The target is a DUF3572 domain-containing protein from Alphaproteobacteria.

Target sequence: MPPAESNPANLRGGHSENRTVTALNALVWTLEDPARAKRLLDLTGLTPDALRAGAGDAHVLGALLDFLAAHEPDLIACAEAIGVSPGDLIRVRDALTSGGHEG

Starting binder sequence: PPSRRFRRLVRRFERIIQRKLRRMRRYLRRLHRLFRSRRPGRRRRFSRVLREALRLFRLIIFIFMIILAMKEHPKEQEKKLPKLEAIAEFVANA

Structure prediction before any mutation:
């Protein structure tokens, strides 16, 4: 994966789209390890119904990123594996969990 | 201990979810290339591929929850073995 942090112009025109792809990369990484996936469900309290009803929604993806943000070793390992910084994952989590905002 | 038939079905679900995860990685690589592309129409293609990836993600979560239930509650899930076998055929083709 190319280092995205050295090309800020590549992130400008697709912030929402880029955030969703980043969250999906993180979640594929999480699900590839069964023990980590179990911790995700145990610690977030997500139920099968909540996942089925809200899968792909920004608030569901944000809740799953909350799990990574709360567990620093996983956050760092995930960021390294998918080619972003841990701060990038935090910013994506924040954007996905903030909901509607009017300035 | 759960029956051999039940254990074989768990391994089948595990093979199915690995295939879906590999397909998801291909979607995500394609999305990365589309995000960086300067070709006309890339944004519409990105949105279409993203929607397809999100549908696959929902399926992956569904299969994962089945695997977890089978491993954590094998006695209860074994009572549903024919239903679980039908689900495996359905999701393999989805």
């Amino acid at each position: 994966m190319p280092p995205a942090e050295s090309n800020p112009a590549n992130l400008r025109g697709g912030h929402s789209e880029n955030r969703t792809v980043t969250a999906l990369n993180a979640l594929v990484w999480t699900l590839e390890d069964p023990a980590r996936a179990k911790r995700l469900l145990d610690l977030t309290g997500l139920t099968p119904d909540a996942l089925r009803a809200g899968a792909g929604d920004a608030h569901v993806l944000g809740a799953l990123l909350d799990f990574l943000a709360a567990h620093e070793p996983d956050l760092i390992a995930c960021a390294e594996a998918i080619g972003v910084s841990p701060g990038d994952l935090i910013r994506v989590r924040d954007a996905l969990t903030s909901g509607g905002h009017e300035g | 201990p759960p029956s051999r038939r039940f254990r074989r079905l768990v391994r089948r679900f595990e093979r199915i979810i690995q295939r879906k995860l590999r397909r998801m990685r291909r979607y995500l690589r394609r999305l990365h290339r589309l995000f960086r592309s300067r070709r006309p129409g890339r944004r519409r293609r990105f949105s279409r591929v993203l929607r397809e990836a999100l549908r696959l993600f929902r399926l992956i979560i569904f299969i994962f929850m089945i695997i977890l239930a089978m491993k954590e509650h094998p006695k209860e899930q074994e009572k549903k073995l024919p239903k679980l076998e039908a689900i495996a055929e359905f999701v393999a083709n989805a």

Every structure described here, and every gain, loss or lack of change, is computed rather than measured.

## Variant 1: positions 35 and 50

With the starting binder as the parent sequence, what do the substitutions F35->N and L50->D do?

Prediction: The variant scores far below the parent sequence. Binder F35, on helix 1, originally rests against target G14 and N18, while binder L50, on helix 2, covers target T20. After the change, the binder cannot be placed reliably. Making two hydrophobic contacts polar probably undermines this patch, though the cost of each is unknown.

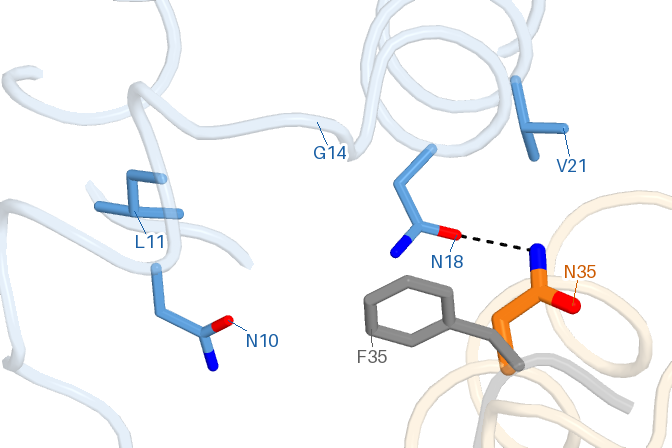
F35->N near target G14, N18 and V21, with the old side chain in gray, the new one in orange and target residues in blue. Each close-up shows one of several predicted models, with close polar atoms joined by dashes; some don't hold up in repeat predictions, and the text doesn't count them.

## Variant 2: position 28

How does the binder respond to L28->G in helix 1?

Prediction: Predicted affinity falls sharply. The leucine nestles against target L24, N25 and V28, and without it no dependable bound arrangement emerges. Glycine has no side chain to cover that surface and also tends to loosen a helix, so both packing and local structure may suffer.

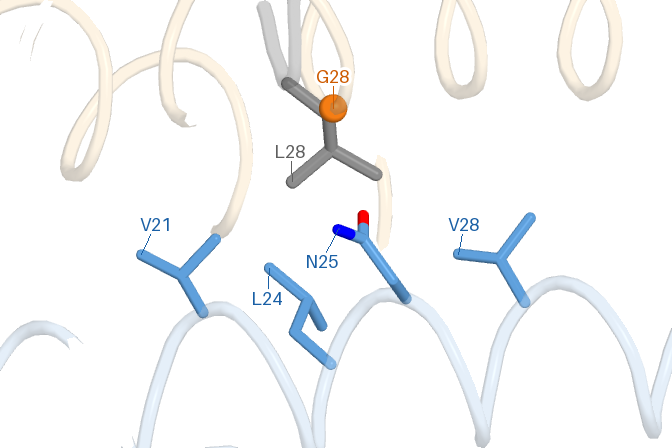
L28->G beside target V21, L24, N25 and V28.

## Variant 3: positions 48 and 81

What follows from pairing R48->K in helix 2 with L81->I in helix 3?

Prediction: The pair is predicted to be neutral, and the parent sequence is kept. Neither position consistently reaches the target before or after, and both substitutions preserve the side chain's general chemistry. Binder R58 picks up a contact with target R52, to no evident benefit.

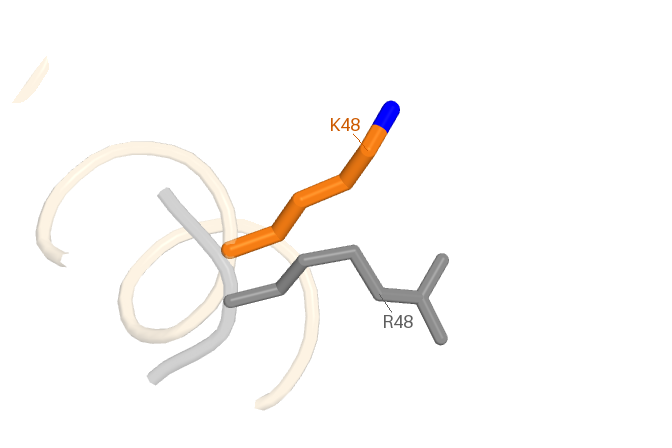
R48->K, with no target residue near enough to be drawn.

## Variant 4: positions 36 and 47

Where does a binder with R36->N and S47->A rank?

Prediction: It scores about level with the parent sequence and is not adopted. Binder position 36 has no lasting partner on the target in either form. Binder S47 forms a hydrogen bond to target E17 that alanine cannot make. That bond appears to be worth little, perhaps because water can satisfy the glutamate just as well.

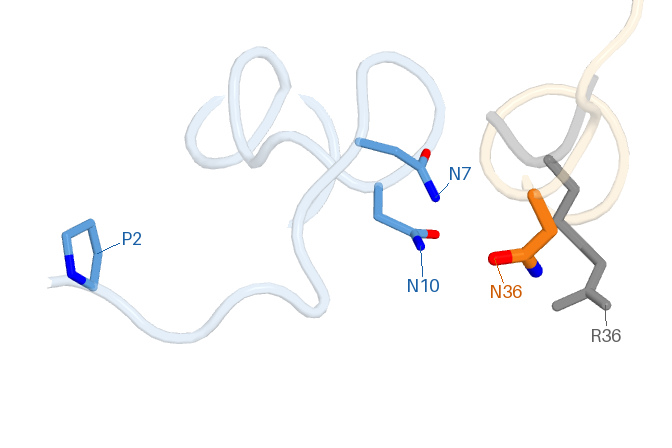
R36->N with target P2, N7 and N10.

## Variant 5: positions 46 and 47

What happens when two neighbours on helix 2 change together, F46->N and S47->Y?

Prediction: The variant is predicted to bind more weakly. Binder F46 lies against target E17 and V21, contacts that asparagine fails to maintain. The new tyrosine only grazes target E17, where serine made a hydrogen bond. The binder also shifts: its F35 moves from target N18 toward E17 and V21, and its F64 leaves target L31. Since alanine is tolerated at position 47, losing the phenylalanine is a plausible cause, though the tyrosine's bulk may contribute.

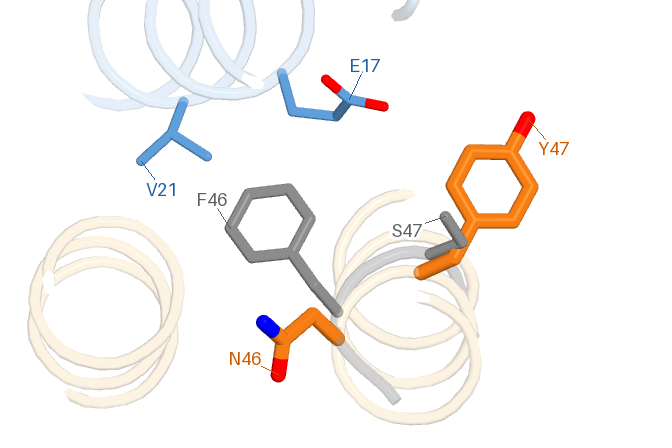
F46->N and S47->Y next to target E17 and V21.

## Variant 6: positions 50 and 60

What is the effect of L50->K together with I60->E?

Prediction: Predicted affinity falls. Lysine keeps only a trace of the leucine's contact with target T20, and glutamate loses the isoleucine's faint contact with target L31. Binder F57 also parts from target L24. New interactions, including a salt bridge from binder R42 to target E17, do not compensate. Charged groups are costly to pull out of water, which could explain a penalty at either position.

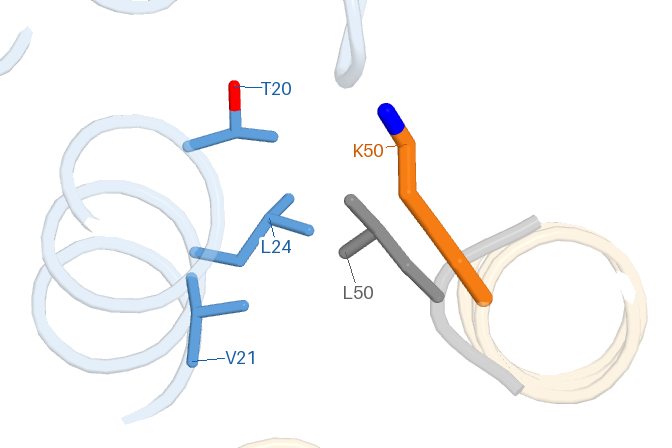
L50->K alongside target T20, V21 and L24.

## Variant 7: positions 35 and 58

How does the combination of F35->G and R58->V fare?

Prediction: It comes out far behind in the prediction. In the parent sequence, binder F35 meets target G14 and N18, and binder R58 leans on target A55. The variant's placement is too uncertain to assign contacts. Both side chains shrink, and glycine and valine are poorer helix formers than the residues they replace, so either substitution could be responsible.

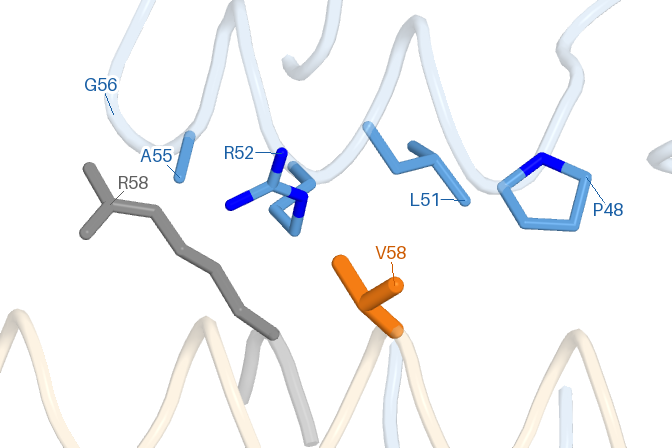
R58->V with target L51, R52 and A55.

## Variant 8: position 57

What does F57->N do on its own?

Prediction: Predicted affinity is essentially unchanged, and the parent sequence stays. The phenylalanine contacts target L24, L27 and A55, whereas asparagine retains only A55. The contacts do not explain why this costs so little, but the result shows that a residue can sit in the interface without being essential.

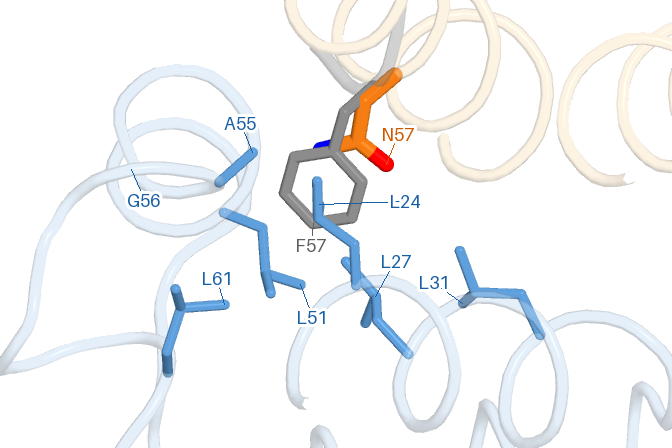
F57->N among target L24, L27 and A55.

## Variant 9: positions 28 and 46

What if L28->K is combined with F46->V?

Prediction: The pair is predicted to be strongly deleterious. Binder L28 normally covers target L24, N25 and V28, and binder F46 covers target E17 and V21. The variant has no well-defined position on the target. A charge on a largely nonpolar patch and a shorter side chain at position 46 could each disrupt the fit.

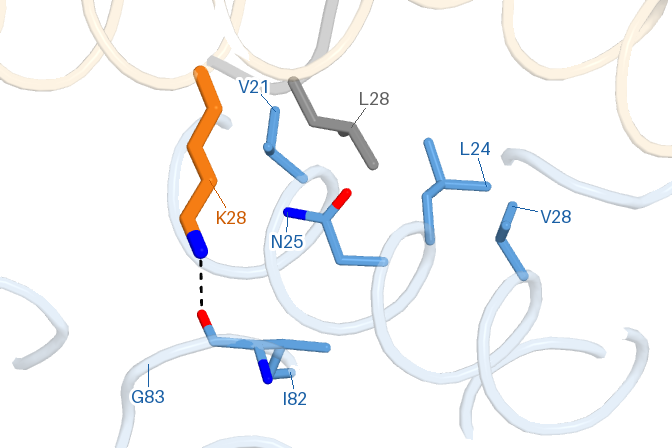
L28->K near target V21, L24, N25 and V28.

## Variant 10: position 65

How does the binder respond to M65->G in helix 2?

Prediction: Predicted affinity rises sharply, and this variant becomes the parent sequence. Methionine contacts target L41 and P48, while glycine merely brushes P48. Elsewhere, binder I61 gains contact with target P48 and binder R58 with target R52, although binder F64 loses target L31. Removing the long side chain may let helix 2 settle more comfortably against the target. Compare binder position 28, where glycine has the opposite effect: the value of bulk depends on the site.

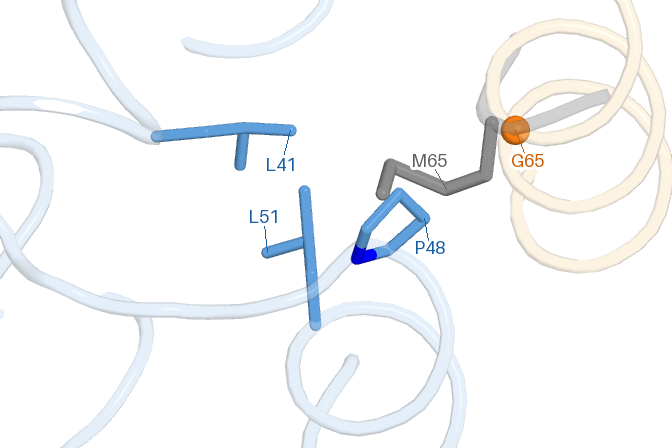
M65->G opposite target L41, P48 and L51.

## Variant 11: positions 31 and 58

With binder G65 carried forward, what do L31->Y and R58->K do?

Prediction: The variant is predicted to bind much more weakly. Tyrosine still meets target V21, as leucine does, and lysine keeps the arginine's contact with target R52 while adding A55. The losses lie elsewhere: binder L28, F35 and F46 let go of target V28, G14 and E17, respectively. The larger ring may displace these neighbours, but its effect is not tested alone.

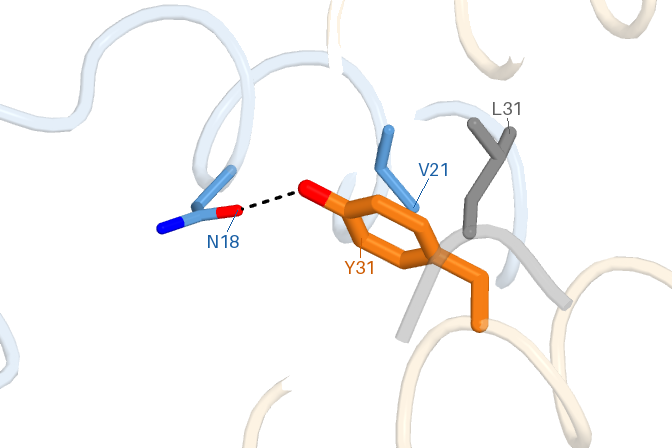
L31->Y beside target N18 and V21.

## Variant 12: positions 17 and 54

Where do I17->Y and L54->M leave the binder?

Prediction: It comes out ahead in the prediction, and both substitutions enter the parent sequence. The isoleucine on helix 1 has no persistent target contact, but tyrosine reaches target L31, lying against it and hydrogen bonding to its backbone. On helix 2, methionine preserves the leucine's contact with target L24 and extends to A55. Binder F64 also gains target P34, while binder L21 loses target V28. The extra reach of either new side chain could account for the gain.

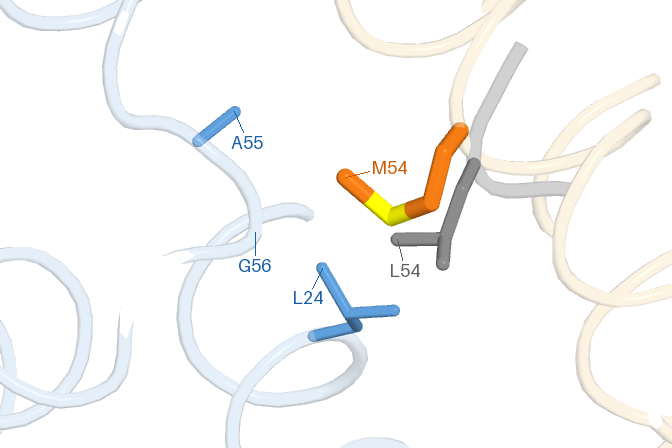
L54->M with target L24, A55 and G56.

## Variant 13: positions 21 and 28

What results from L21->V and L28->S, both on helix 1?

Prediction: The variant scores far below the parent sequence. Binder L21 spans target L31 and E32, but the shorter valine reaches only E32. Serine forms a hydrogen bond with target N25 in place of the leucine's packing against target L24, N25 and V28. The salt bridge from binder R42 to target E17 also disappears. A hydrogen bond seems a poor trade for so much nonpolar contact.

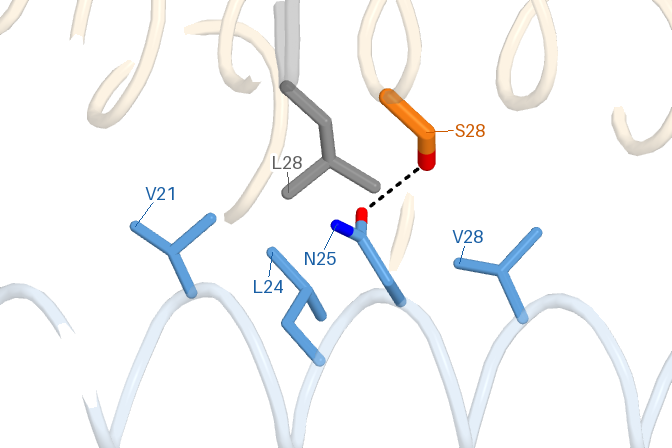
L28->S facing target L24, N25 and V28.

## Variant 14: positions 35 and 57

What happens when two phenylalanines are replaced, F35->L and F57->L?

Prediction: The variant is predicted to bind more tightly and becomes the parent sequence. At binder position 35, leucine keeps target N18, gives up G14 and adds E17 and V21. At position 57, the ring touches target L24, L27, V28, L31 and A55 in this background, and leucine retains only L27. Leucine may fit the target helix better at position 35, and variant 8 suggests that the ring at 57 is dispensable, but the credit cannot be divided between the two.

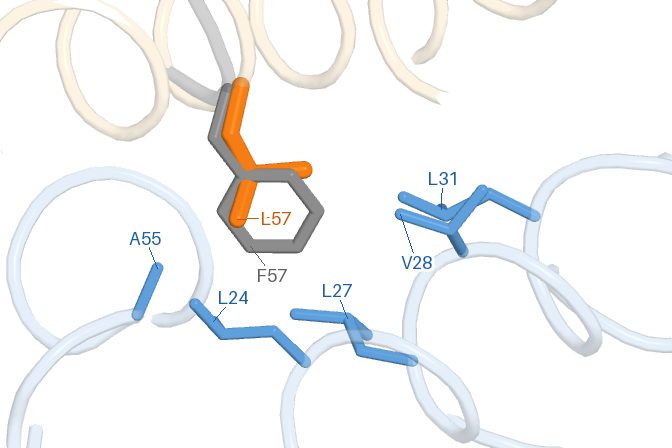
F57->L among target L24, L27, V28, L31 and A55.

## Variant 15: position 64

What does adding a hydroxyl group through F64->Y do?

Prediction: The substitution is predicted to be neutral and is not kept. Phenylalanine sits against target P34, A37, K38 and L41. Tyrosine preserves most of that packing and hydrogen bonds to the backbone of target P34 and K38, while binder R25 loses its hydrogen bond to target N25. The new bonds may only repay the cost of taking the hydroxyl out of water.

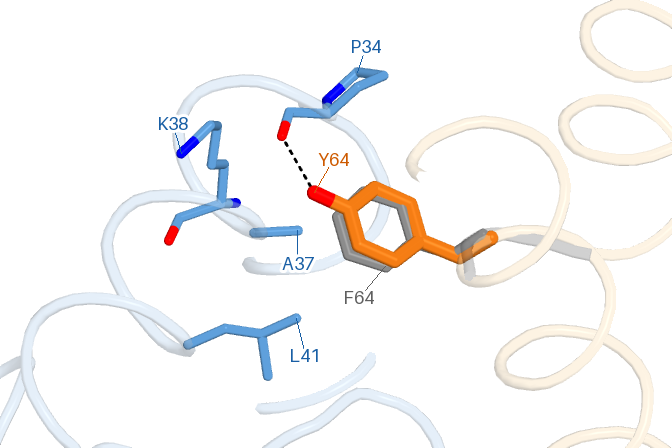
F64->Y near target P34, A37, K38 and L41.

## Variant 16: position 91

How does V91->I in helix 3 compare with the parent sequence?

Prediction: It scores about the same, so valine stays. Neither residue engages the target consistently, and an extra methylene group outside the interface probably has little to act on.

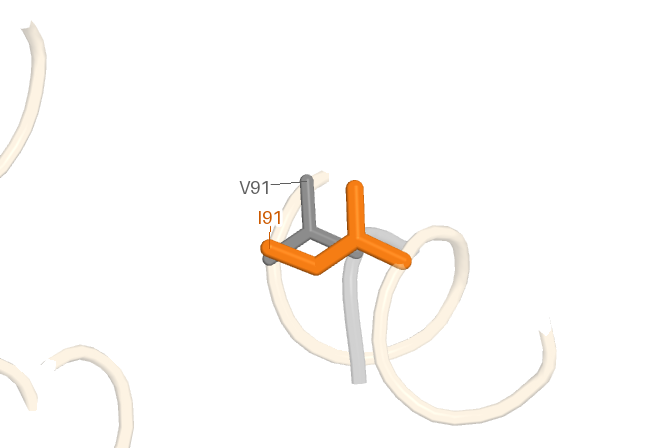
V91->I, with no target residue close enough to show.

## Variant 17: positions 58 and 64

What if R58->E accompanies F64->Y?

Prediction: Predicted affinity holds steady, and neither substitution is retained. The tyrosine makes the same contacts as in variant 15, and glutamate rests against target R52 just as arginine does. Because F64->Y alone is neutral, the charge reversal appears to matter little. Opposite charges might be expected to help, but no salt bridge with target R52 appears.

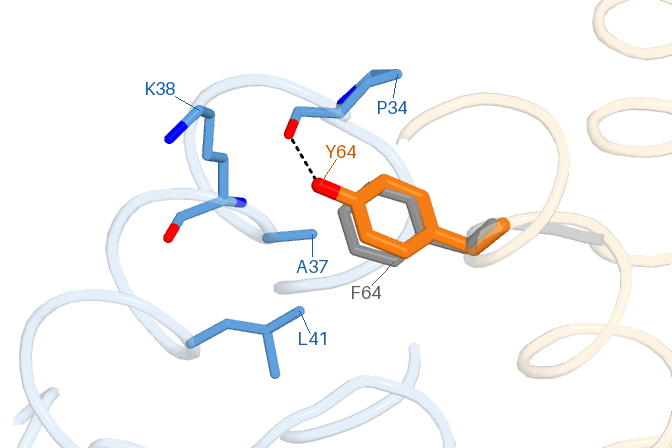
F64->Y in this variant, with target P34, A37, K38 and L41.

## Variant 18: position 54

What is the effect of M54->W in helix 2?

Prediction: The variant comes out level in the prediction, and methionine remains. Tryptophan keeps the contacts with target L24 and A55 and adds target G56 and L61. Binder L31 and H32 also gain contact with target V21. There seems to be room for a large ring, but the wider contact brings no computed advantage.

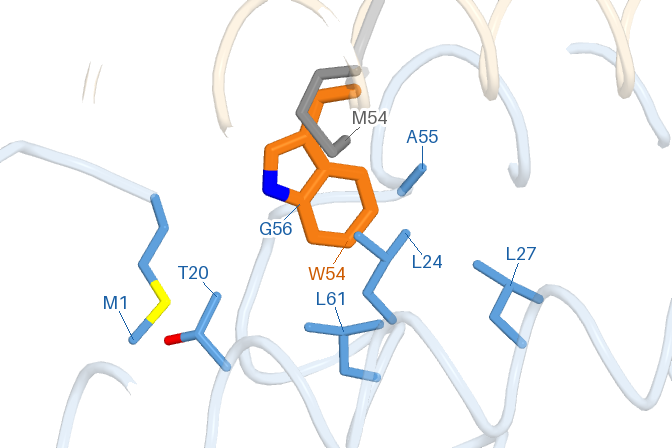
M54->W with target L24, A55, G56 and L61.

## The resulting design

The best design overall is variant 14, which scores far above the starting binder in the prediction. It carries I17->Y, F35->L, L54->M, F57->L and M65->G.

Final binder sequence: PPSRRFRRLVRRFERIYQRKLRRMRRYLRRLHRLLRSRRPGRRRRFSRVLREAMRLLRLIIFIFGIILAMKEHPKEQEKKLPKLEAIAEFVANA

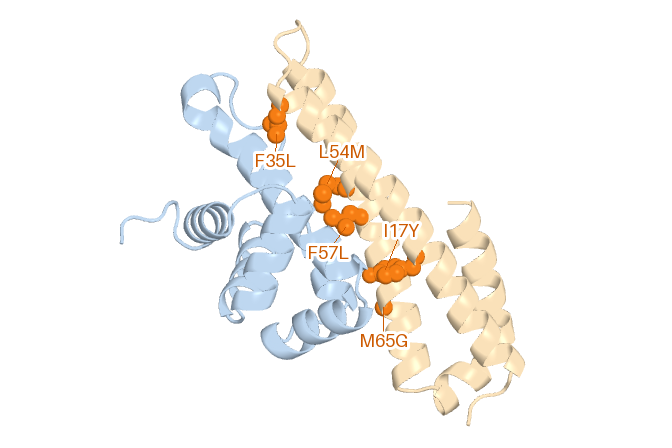
The whole final complex, with the target in pale blue, the binder in pale orange and side chains that differ from the start as orange spheres.

## What this target wants from a binder

The predictions favor a hydrophobic face across binder helices 1 and 2, laid along the target helix running through E17 to E32. Binder L28, against target L24, N25 and V28, is the clearest anchor: glycine alone is very costly, and the pairs containing lysine or serine also score far lower. Nonpolar residues at binder positions 21, 35, 46 and 50 appear to support it, although that evidence comes from paired substitutions.

Size preferences are local. The predictions strongly favor glycine over methionine at binder position 65, opposite target P48. They also favor binder Y17 with M54, and L35 with L57, each as a pair. Binder position 64 accepts phenylalanine or tyrosine against target P34, A37, K38 and L41, position 54 accommodates tryptophan, and position 57 needs no ring.

Salt bridges border this face in the final model, linking binder R25 to target E32, binder R42 and R43 to target E17, and binder E72 to target K38. Their individual value is untested.

The predictions favor keeping charged, small polar and glycine residues away from binder positions 28, 35, 46 and 50, and they suggest caution with extra bulk at binder position 31. Preserving that close nonpolar fit appears to count for more than adding hydrogen bonds or contacts for their own sake.